Nanobody swaps against a Streptomyces anti-sigma factor antagonist

A serine near the start of a helix is the landmark of this site on a Streptomyces anti-sigma factor antagonist. The starting nanobody drapes its CDR3 loop around that serine, while CDR1 and CDR2 meet the largely helical surface alongside.

Target sequence: MTPIHDADRPARRLRAEQRTAAGIRVVSLHGEIDHNAKDLLRKALGPYDARPAHIVADLGGVTFLDSSGISVFIAAHQQIADAGGWLRIAAPQEAVREVLRLVTVDSVIACYPTLEQALSG

Starting nanobody: EVQLQASGGGLVQAGGSLRLSCAASGSGFVVIYMAWYRQSPGKERELVAKSMGRRKIYADSVKGRFTISNDAAKNTVDLQMNSLKPEDTAVYYCNAPVLPEDSSYVPREDVWGQGTQVTVSS

A model of the two together, with the target as the first chain:
Amino acid sequence: MTPIHDADRPARRLRAEQRTAAGIRVVSLHGEIDHNAKDLLRKALGPYDARPAHIVADLGGVTFLDSSGISVFIAAHQQIADAGGWLRIAAPQEAVREVLRLVTVDSVIACYPTLEQALSG
Amino acid sequence: EVQLQASGGGLVQAGGSLRLSCAASGSGFVVIYMAWYRQSPGKERELVAKSMGRRKIYADSVKGRFTISNDAAKNTVDLQMNSLKPEDTAVYYCNAPVLPEDSSYVPREDVWGQGTQVTVSS
Repeated sequence: MTPIHDADRPARRLRAEQRTAAGIRVVSLHGEIDHNAKDLLRKALGPYDARPAHIVADLGGVTFLDSSGISVFIAAHQQIADAGGWLRIAAPQEAVREVLRLVTVDSVIACYPTLEQALSG
Repeated sequence: EVQLQASGGGLVQAGGSLRLSCAASGSGFVVIYMAWYRQSPGKERELVAKSMGRRKIYADSVKGRFTISNDAAKNTVDLQMNSLKPEDTAVYYCNAPVLPEDSSYVPREDVWGQGTQVTVSS
């Protein structure tokens, strides 16, 4: 088994962990959210038809977000809302927060500076 | 390429109702939200209503009379206009900021539909 180096290191690849806190599913995301992360992100935020889903996407470990990832978040938001739930974004790092603000996604999907704030709503 | 098609305008008497519809079509883009604007002769274009997820935002002049609603399955936004007044006479435009679906980074783009004339006679 050969050690992983540099450009393909798992530290940049998106990881998702989830837990439940007071009926809210917290999806903790780590790494980069780009084109290659779409399927993992979609699965981590789903299933959308389990009603009603209350989901916080914790972006505290996310270092990169582009239009590919934003498209998944918007689609998830719409599907979760259609099923009577909600999706919130928590703790985006400064660069990611600026991307969300620049494209006005923070006006469509509720964004909170901290995980604690996203959980209390 | 995203295109917005607005429809439903027409001539109506004061106190009447109209329903405008805007349909988004095309591929390769995600629509962030949808909105209605209007422009009367000699005035600047103004926001009428904006539908951002569950949030609805209305201009003060139309609150209580107009209702914006979405149909996510049809990718449409409708504007139900009740208790129409002559002051509501304008060309109504739908607008959507969009984002390319599958790109490493692209600034958002605003797409505008062609206007539909609403005329309210007294």

Numbering runs sequentially along each chain, without an antibody scheme, which makes the landmark target Ser67. All structures and outcomes here are computed, not measured in an assay. Each step makes one or more swaps in the nanobody and compares the result with the reference, the best design up to that point.

Step 1. R54K/R108Y replaces two arginines. Arg54 in CDR2 rests against target Ala81 and Trp86 and hydrogen-bonds to the backbone of target Gly85. Arg108 in CDR3 lies against target Val103 and hydrogen-bonds to target Thr104. The variant is predicted to bind worse, so the starting design remains the reference. No reliable pose emerges. Neither lysine nor tyrosine reproduces arginine's reach and spread of hydrogen-bond donors, but the cost could come from either swap.

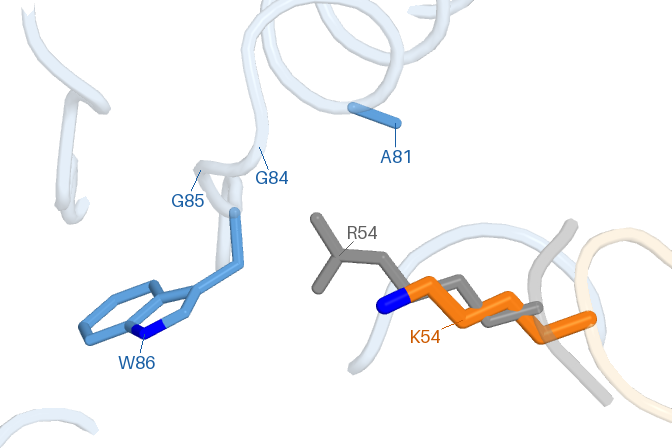
R54K near target Ala81, Gly85 and Trp86, with the old side chain in gray, the new one in orange and target residues in blue. Only one of the repeated predictions is pictured each time, with dashes for its possible hydrogen bonds; the discussion ignores those that don't recur across predictions.

Step 2. S103A removes a hydroxyl from CDR3, where Ser103 makes backbone hydrogen bonds with target Ser67. This design is expected to be a stronger binder and becomes the reference. Ala103 still bonds to that serine through its backbone, although the backbone-to-backbone pairing is gone. The hydroxyl seems dispensable here, but the contacts do not explain the gain.

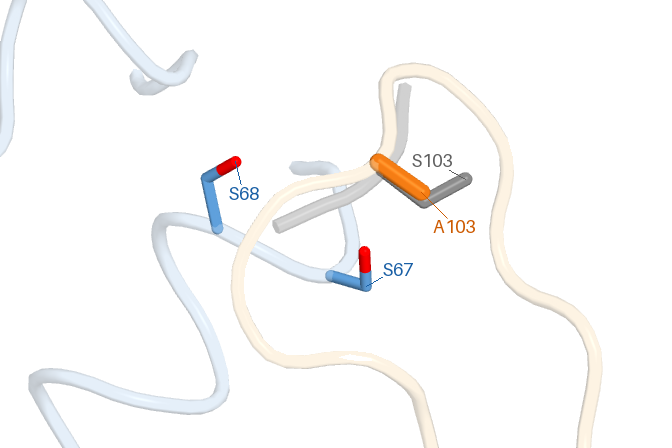
S103A beside target Ser67 and Ser68.

Step 3. D102Y/Y105F alters two CDR3 residues. Asp102 forms a salt bridge with target Lys38 and a hydrogen bond with target Ser68, while Tyr105 only grazes target Ser67. The pair is predicted to bind far worse and is dropped. Its placement on the target is uncertain. Trading a compact carboxylate for a neutral ring rules out the salt bridge, a plausible cause, though Y105F may contribute.

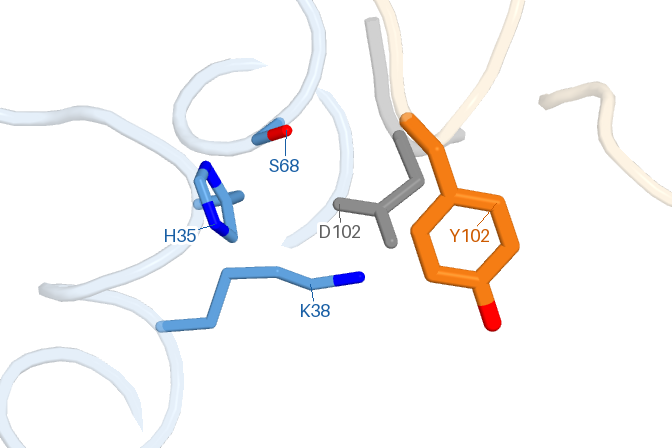
D102Y with target His35, Lys38 and Ser68.

Step 4. V30I/P100L enlarges a residue in each of two loops. Val30 in CDR1 sits against target Ser71 and Ile74, and the backbone of Pro100 in CDR3 hydrogen-bonds to target Ser67. A much weaker binder is expected, and the reference stands. There is no dependable pose to inspect. Isoleucine might crowd the target helix, or losing the proline ring might loosen CDR3.

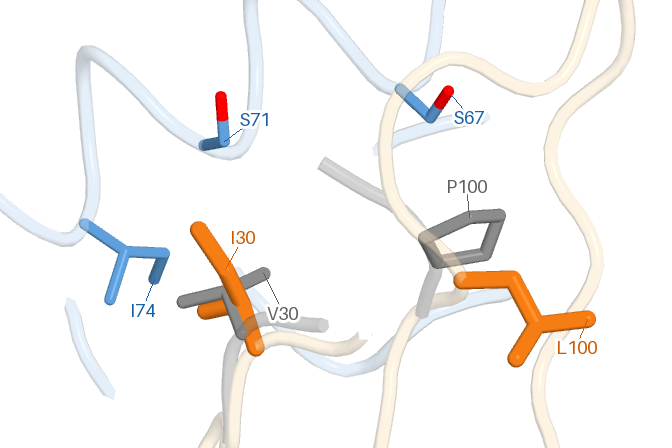
V30I/P100L near target Ser67, Ser71 and Ile74.

Step 5. P100Y changes only the proline whose backbone bonds to target Ser67. It is predicted to bind far worse and is set aside. No trustworthy pose results, but this loss does belong to binder position 100. Proline restricts backbone rotation and may hold the loop in a shape that fits. Tyrosine, like the leucine of step 4, removes that restraint and adds bulk.

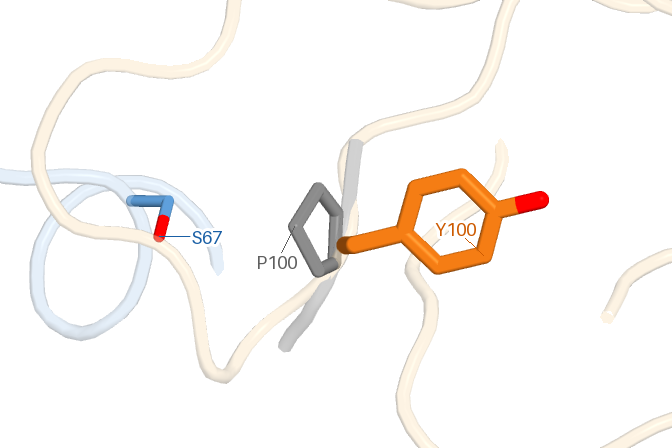
P100Y beside target Ser67.

Step 6. E101K/S104D reverses one CDR3 charge and introduces another. Glu101 leans on target Ser71 and hydrogen-bonds to it through the backbone, while Ser104 brushes target Phe64 and Asp66. The variant is expected to be a much weaker binder, and neither swap is kept. With no settled pose, the reasons are tentative: the new lysine could be repelled by target Lys38, and the new aspartate by target Asp66.

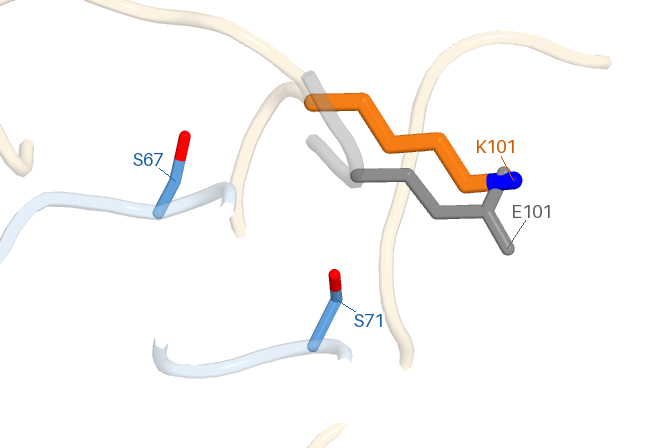
E101K with target Ser67 and Ser71.

Step 7. S104P puts a proline in place of the serine that lightly contacts target Phe64 and Asp66. Predicted binding is about the same, so the reference keeps its serine. Pro104 makes the same faint contacts, and binder Val106 gains a contact with target Ile70. The loop apparently tolerates a rigid backbone here and does not need the hydroxyl.

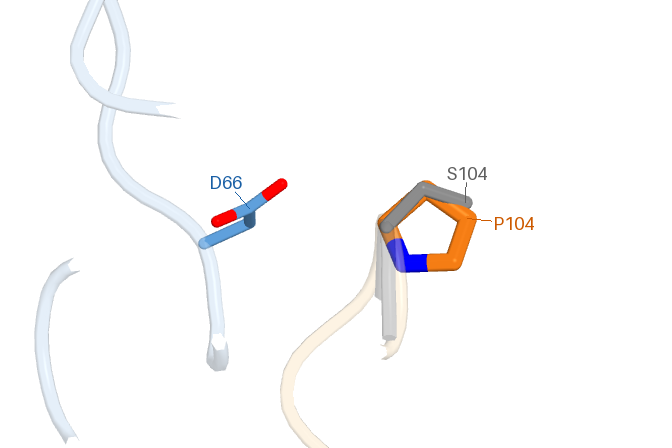
S104P next to target Asp66.

Step 8. S104E/Y105F changes neighboring CDR3 residues, Ser104 at the edge of target Phe64 and Asp66, and Tyr105 just within reach of target Ser67. This combination is predicted to bind far worse and is discarded. It yields no convincing pose. As in step 6, an acid near target Asp66 is suspect. However, Y105F also features in step 3, so the missing tyrosine hydroxyl is another candidate.

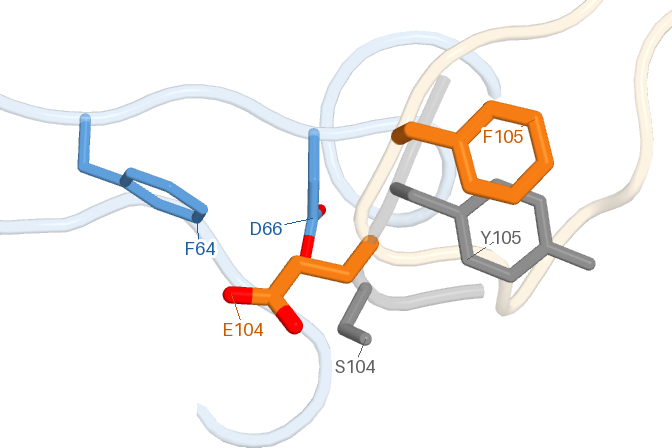
S104E/Y105F near target Phe64 and Asp66.

Step 9. R54L/R108H returns to the arginines. In the current reference, Arg54 only skims target Gly85 and Trp86, while Arg108 retains its contact with target Val103 and its hydrogen bond to target Thr104. The result is expected to be a far weaker binder, leaving the reference unchanged. The pose is unresolved. Histidine may be too short to reach target Thr104, and leucine has no side-chain donors, but the effects cannot be separated.

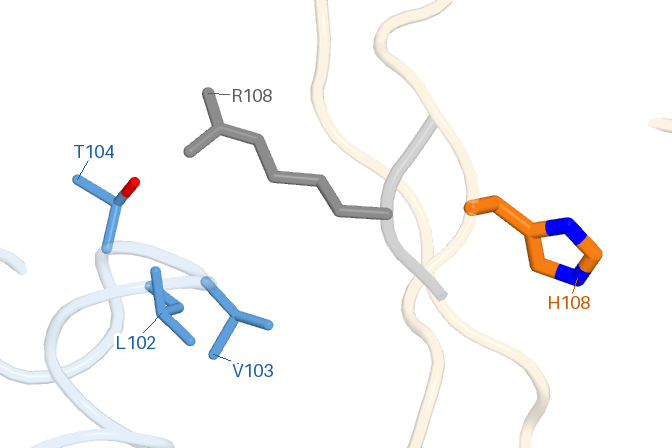
R108H laid onto the earlier design's pose, with target Leu102, Val103 and Thr104.

Step 10. R54G strips away the CDR2 side chain that skims target Gly85 and Trp86. The design is predicted to bind worse and is not carried forward. It cannot be placed with confidence, and such light contacts hardly explain the loss. Arginine may offer something that glycine, leucine and lysine lack, although only glycine is tested alone.

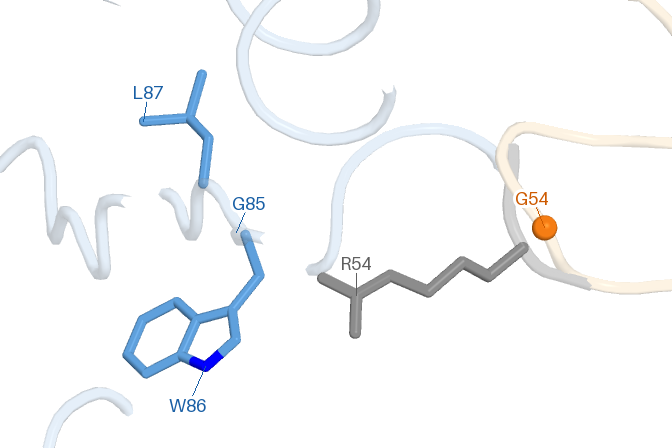
R54G laid onto the earlier design's pose, with target Gly85, Trp86 and Leu87.

Step 11. I32D/M52F replaces Ile32 in CDR1, which lies against target Val103, and Met52 in CDR2, which lies against target Ser107. A far weaker binder is expected, so both original residues stay. No firm pose is found. Burying aspartate against a valine would strip water from a charge without giving it a partner, and a rigid phenyl ring may not fit where flexible methionine does. Either could account for the loss.

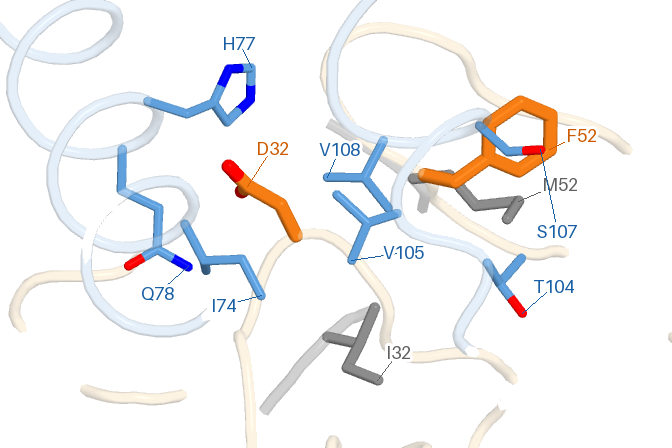
I32D/M52F laid onto the earlier design's pose, near target Ile74, Val105, Ser107 and Val108.

Step 12. P107Y replaces a CDR3 proline that has no consistent contact with the target. The variant is predicted to bind better and becomes the reference, carrying Ala103 and Tyr107. The tyrosine only grazes target Ser67 and Val103, but the interface shifts around it. Binder Met52 reaches target Val108, the backbone of binder Glu101 bonds to target Lys38, and binder Ala103 pairs with the backbone of target Ser68. Meanwhile, binder Tyr33 leaves target Thr104, and binder Pro100 and Ala103 each lose a hydrogen bond to target Ser67. The benefit is probably indirect, with removal of the proline letting CDR3 settle differently.

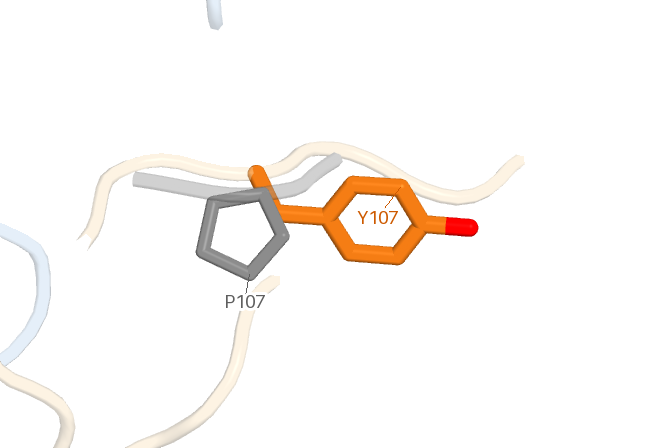
P107Y, with no target residue close enough to be drawn.

Step 13. A103S/S104P restores one serine and replaces its neighbor. Ala103 makes backbone hydrogen bonds with target Ser67 and Ser68, and Ser104 brushes target Phe64 and Asp66. This design is expected to be a stronger binder and takes over as the reference, with Ser103, Pro104 and Tyr107. Ser103 keeps those bonds, and Pro104 lightly contacts target Asp66. Binder Asp102 now rests against target His35, while binder Tyr105 loses its backbone pairing with target Ser67. Proline might steady the shifted loop, but neither swap can claim the credit. Alanine is favored in step 2 and proline is neutral in step 7, so the value of these residues appears to depend on their neighbors.

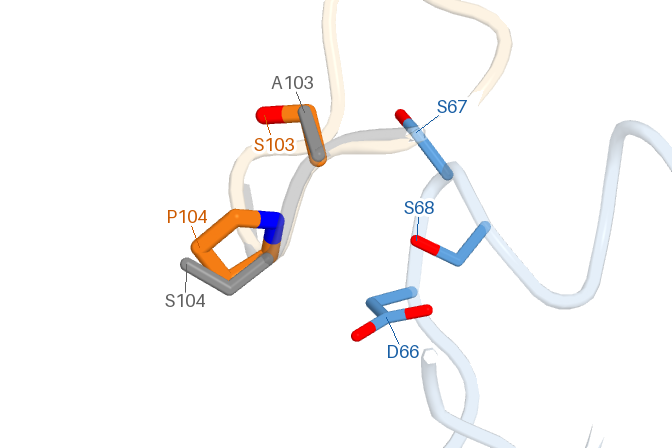
A103S/S104P with target Asp66, Ser67 and Ser68.

Step 14. R55M/V106I changes Arg55 in CDR2, at the fringe of target Ser107, and Val106 in CDR3, which nestles against target Asp66, Ile70 and Val99. The pair is predicted to bind far worse and is dropped. Met55 makes no lasting contact, and Ile106 keeps target Asp66 and Val99 but loses target Ile70. The larger side chain may sit poorly in a space suited to valine, though removing the arginine's charge could also matter.

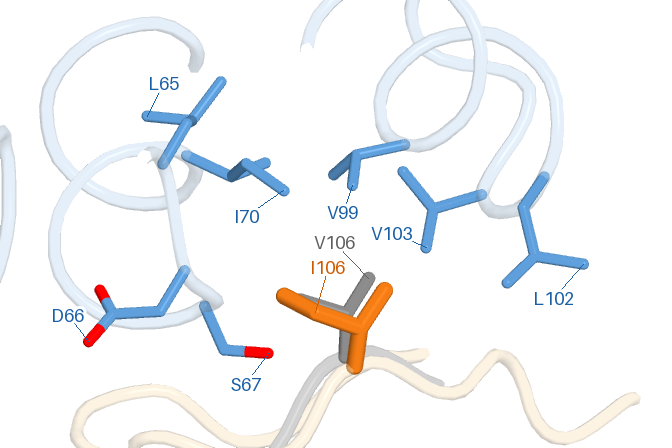
V106I among target Asp66, Ile70, Val99 and Val103.

Step 15. E101P replaces the glutamate whose backbone hydrogen-bonds to target Lys38 and Ser71. A much weaker binder is expected, and the reference holds. Pro101 keeps the bond to target Ser71 but not to target Lys38. Binder Leu99 moves from target Ser67 toward target Val103, binder Val30 leaves target Ser71, and binder Asp102 leaves target His35. Proline probably distorts the loop. Like the lysine of step 6, it also removes a negative charge near target Lys38.

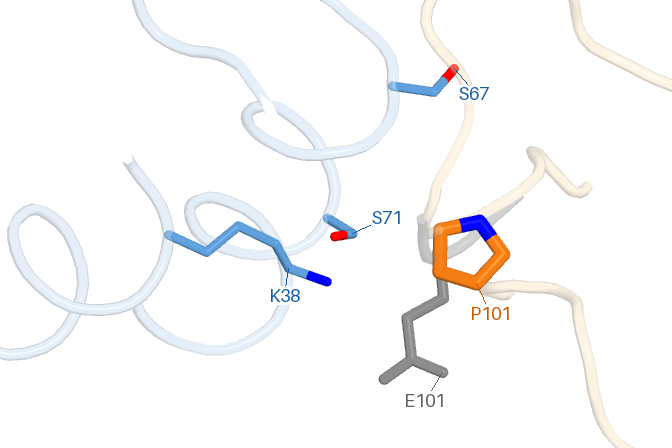
E101P with target Lys38, Ser67 and Ser71.

Step 16. S103R puts a long, charged side chain on the residue that pairs with the backbone of target Ser67 and Ser68. It is predicted to bind far worse and is not kept. Arg103 retains only a backbone hydrogen bond to target Ser67. Binder Pro100 loses contact with that serine, binder Glu101 loses its bond to target Ser71, and binder Asp102 separates from target His35. Since both alanine and serine are accommodated, arginine is probably too large for this close approach.

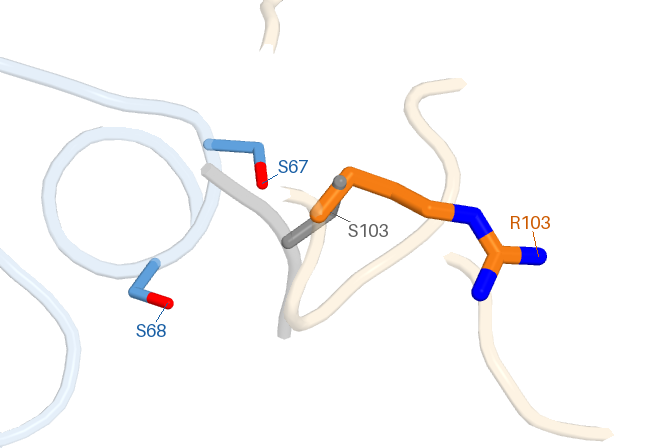
S103R beside target Ser67 and Ser68.

The best design overall comes from step 13. It differs from the start only by S104P/P107Y, has a confidently modelled interface and is predicted to bind far better.

Final nanobody: EVQLQASGGGLVQAGGSLRLSCAASGSGFVVIYMAWYRQSPGKERELVAKSMGRRKIYADSVKGRFTISNDAAKNTVDLQMNSLKPEDTAVYYCNAPVLPEDSPYVYREDVWGQGTQVTVSS

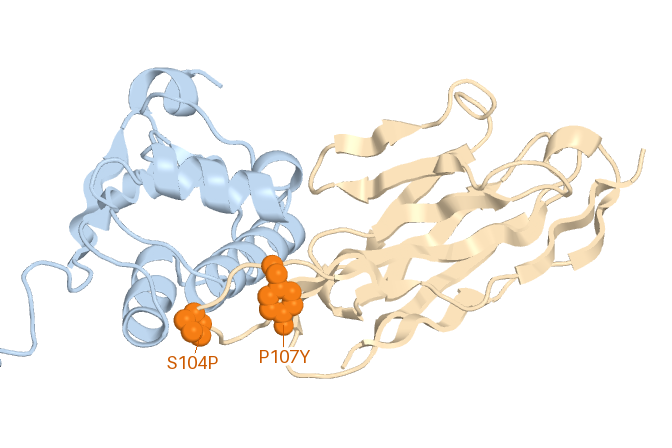
The final complex, with the target in pale blue, the binder in pale orange and the side chains that differ from the start as orange spheres.

The predictions favor a CDR3 whose backbone fits closely around target Ser67, Ser68 and Ser71. On the binder, that means proline at 100, glutamate at 101, a small residue at 103 and, in the best loop, proline at 104 with tyrosine at 107. Binder Asp102 supplies a carboxylate for target Lys38, His35 and Ser68, although it is never swapped alone.

Around this polar center, the modelled interface uses mostly nonpolar side chains. Binder Val30 meets target Ile74, binder Leu99 and Val106 cover target Ile70, and binder Ile32, Tyr33 and Met52 cover the patch formed by target Val103, Val105 and Val108. Binder Arg108 adds a hydrogen bond to target Thr104.

The clearest things to avoid in the binder, each predicted to weaken binding by itself, are tyrosine at 100, proline at 101, arginine at 103 and glycine in place of Arg54. Paired swaps give less certain warnings against acids at 32 or 104, extra bulk at 30, 52 or 106, removal of the Tyr105 hydroxyl, and replacement of Arg55, Asp102 or Arg108.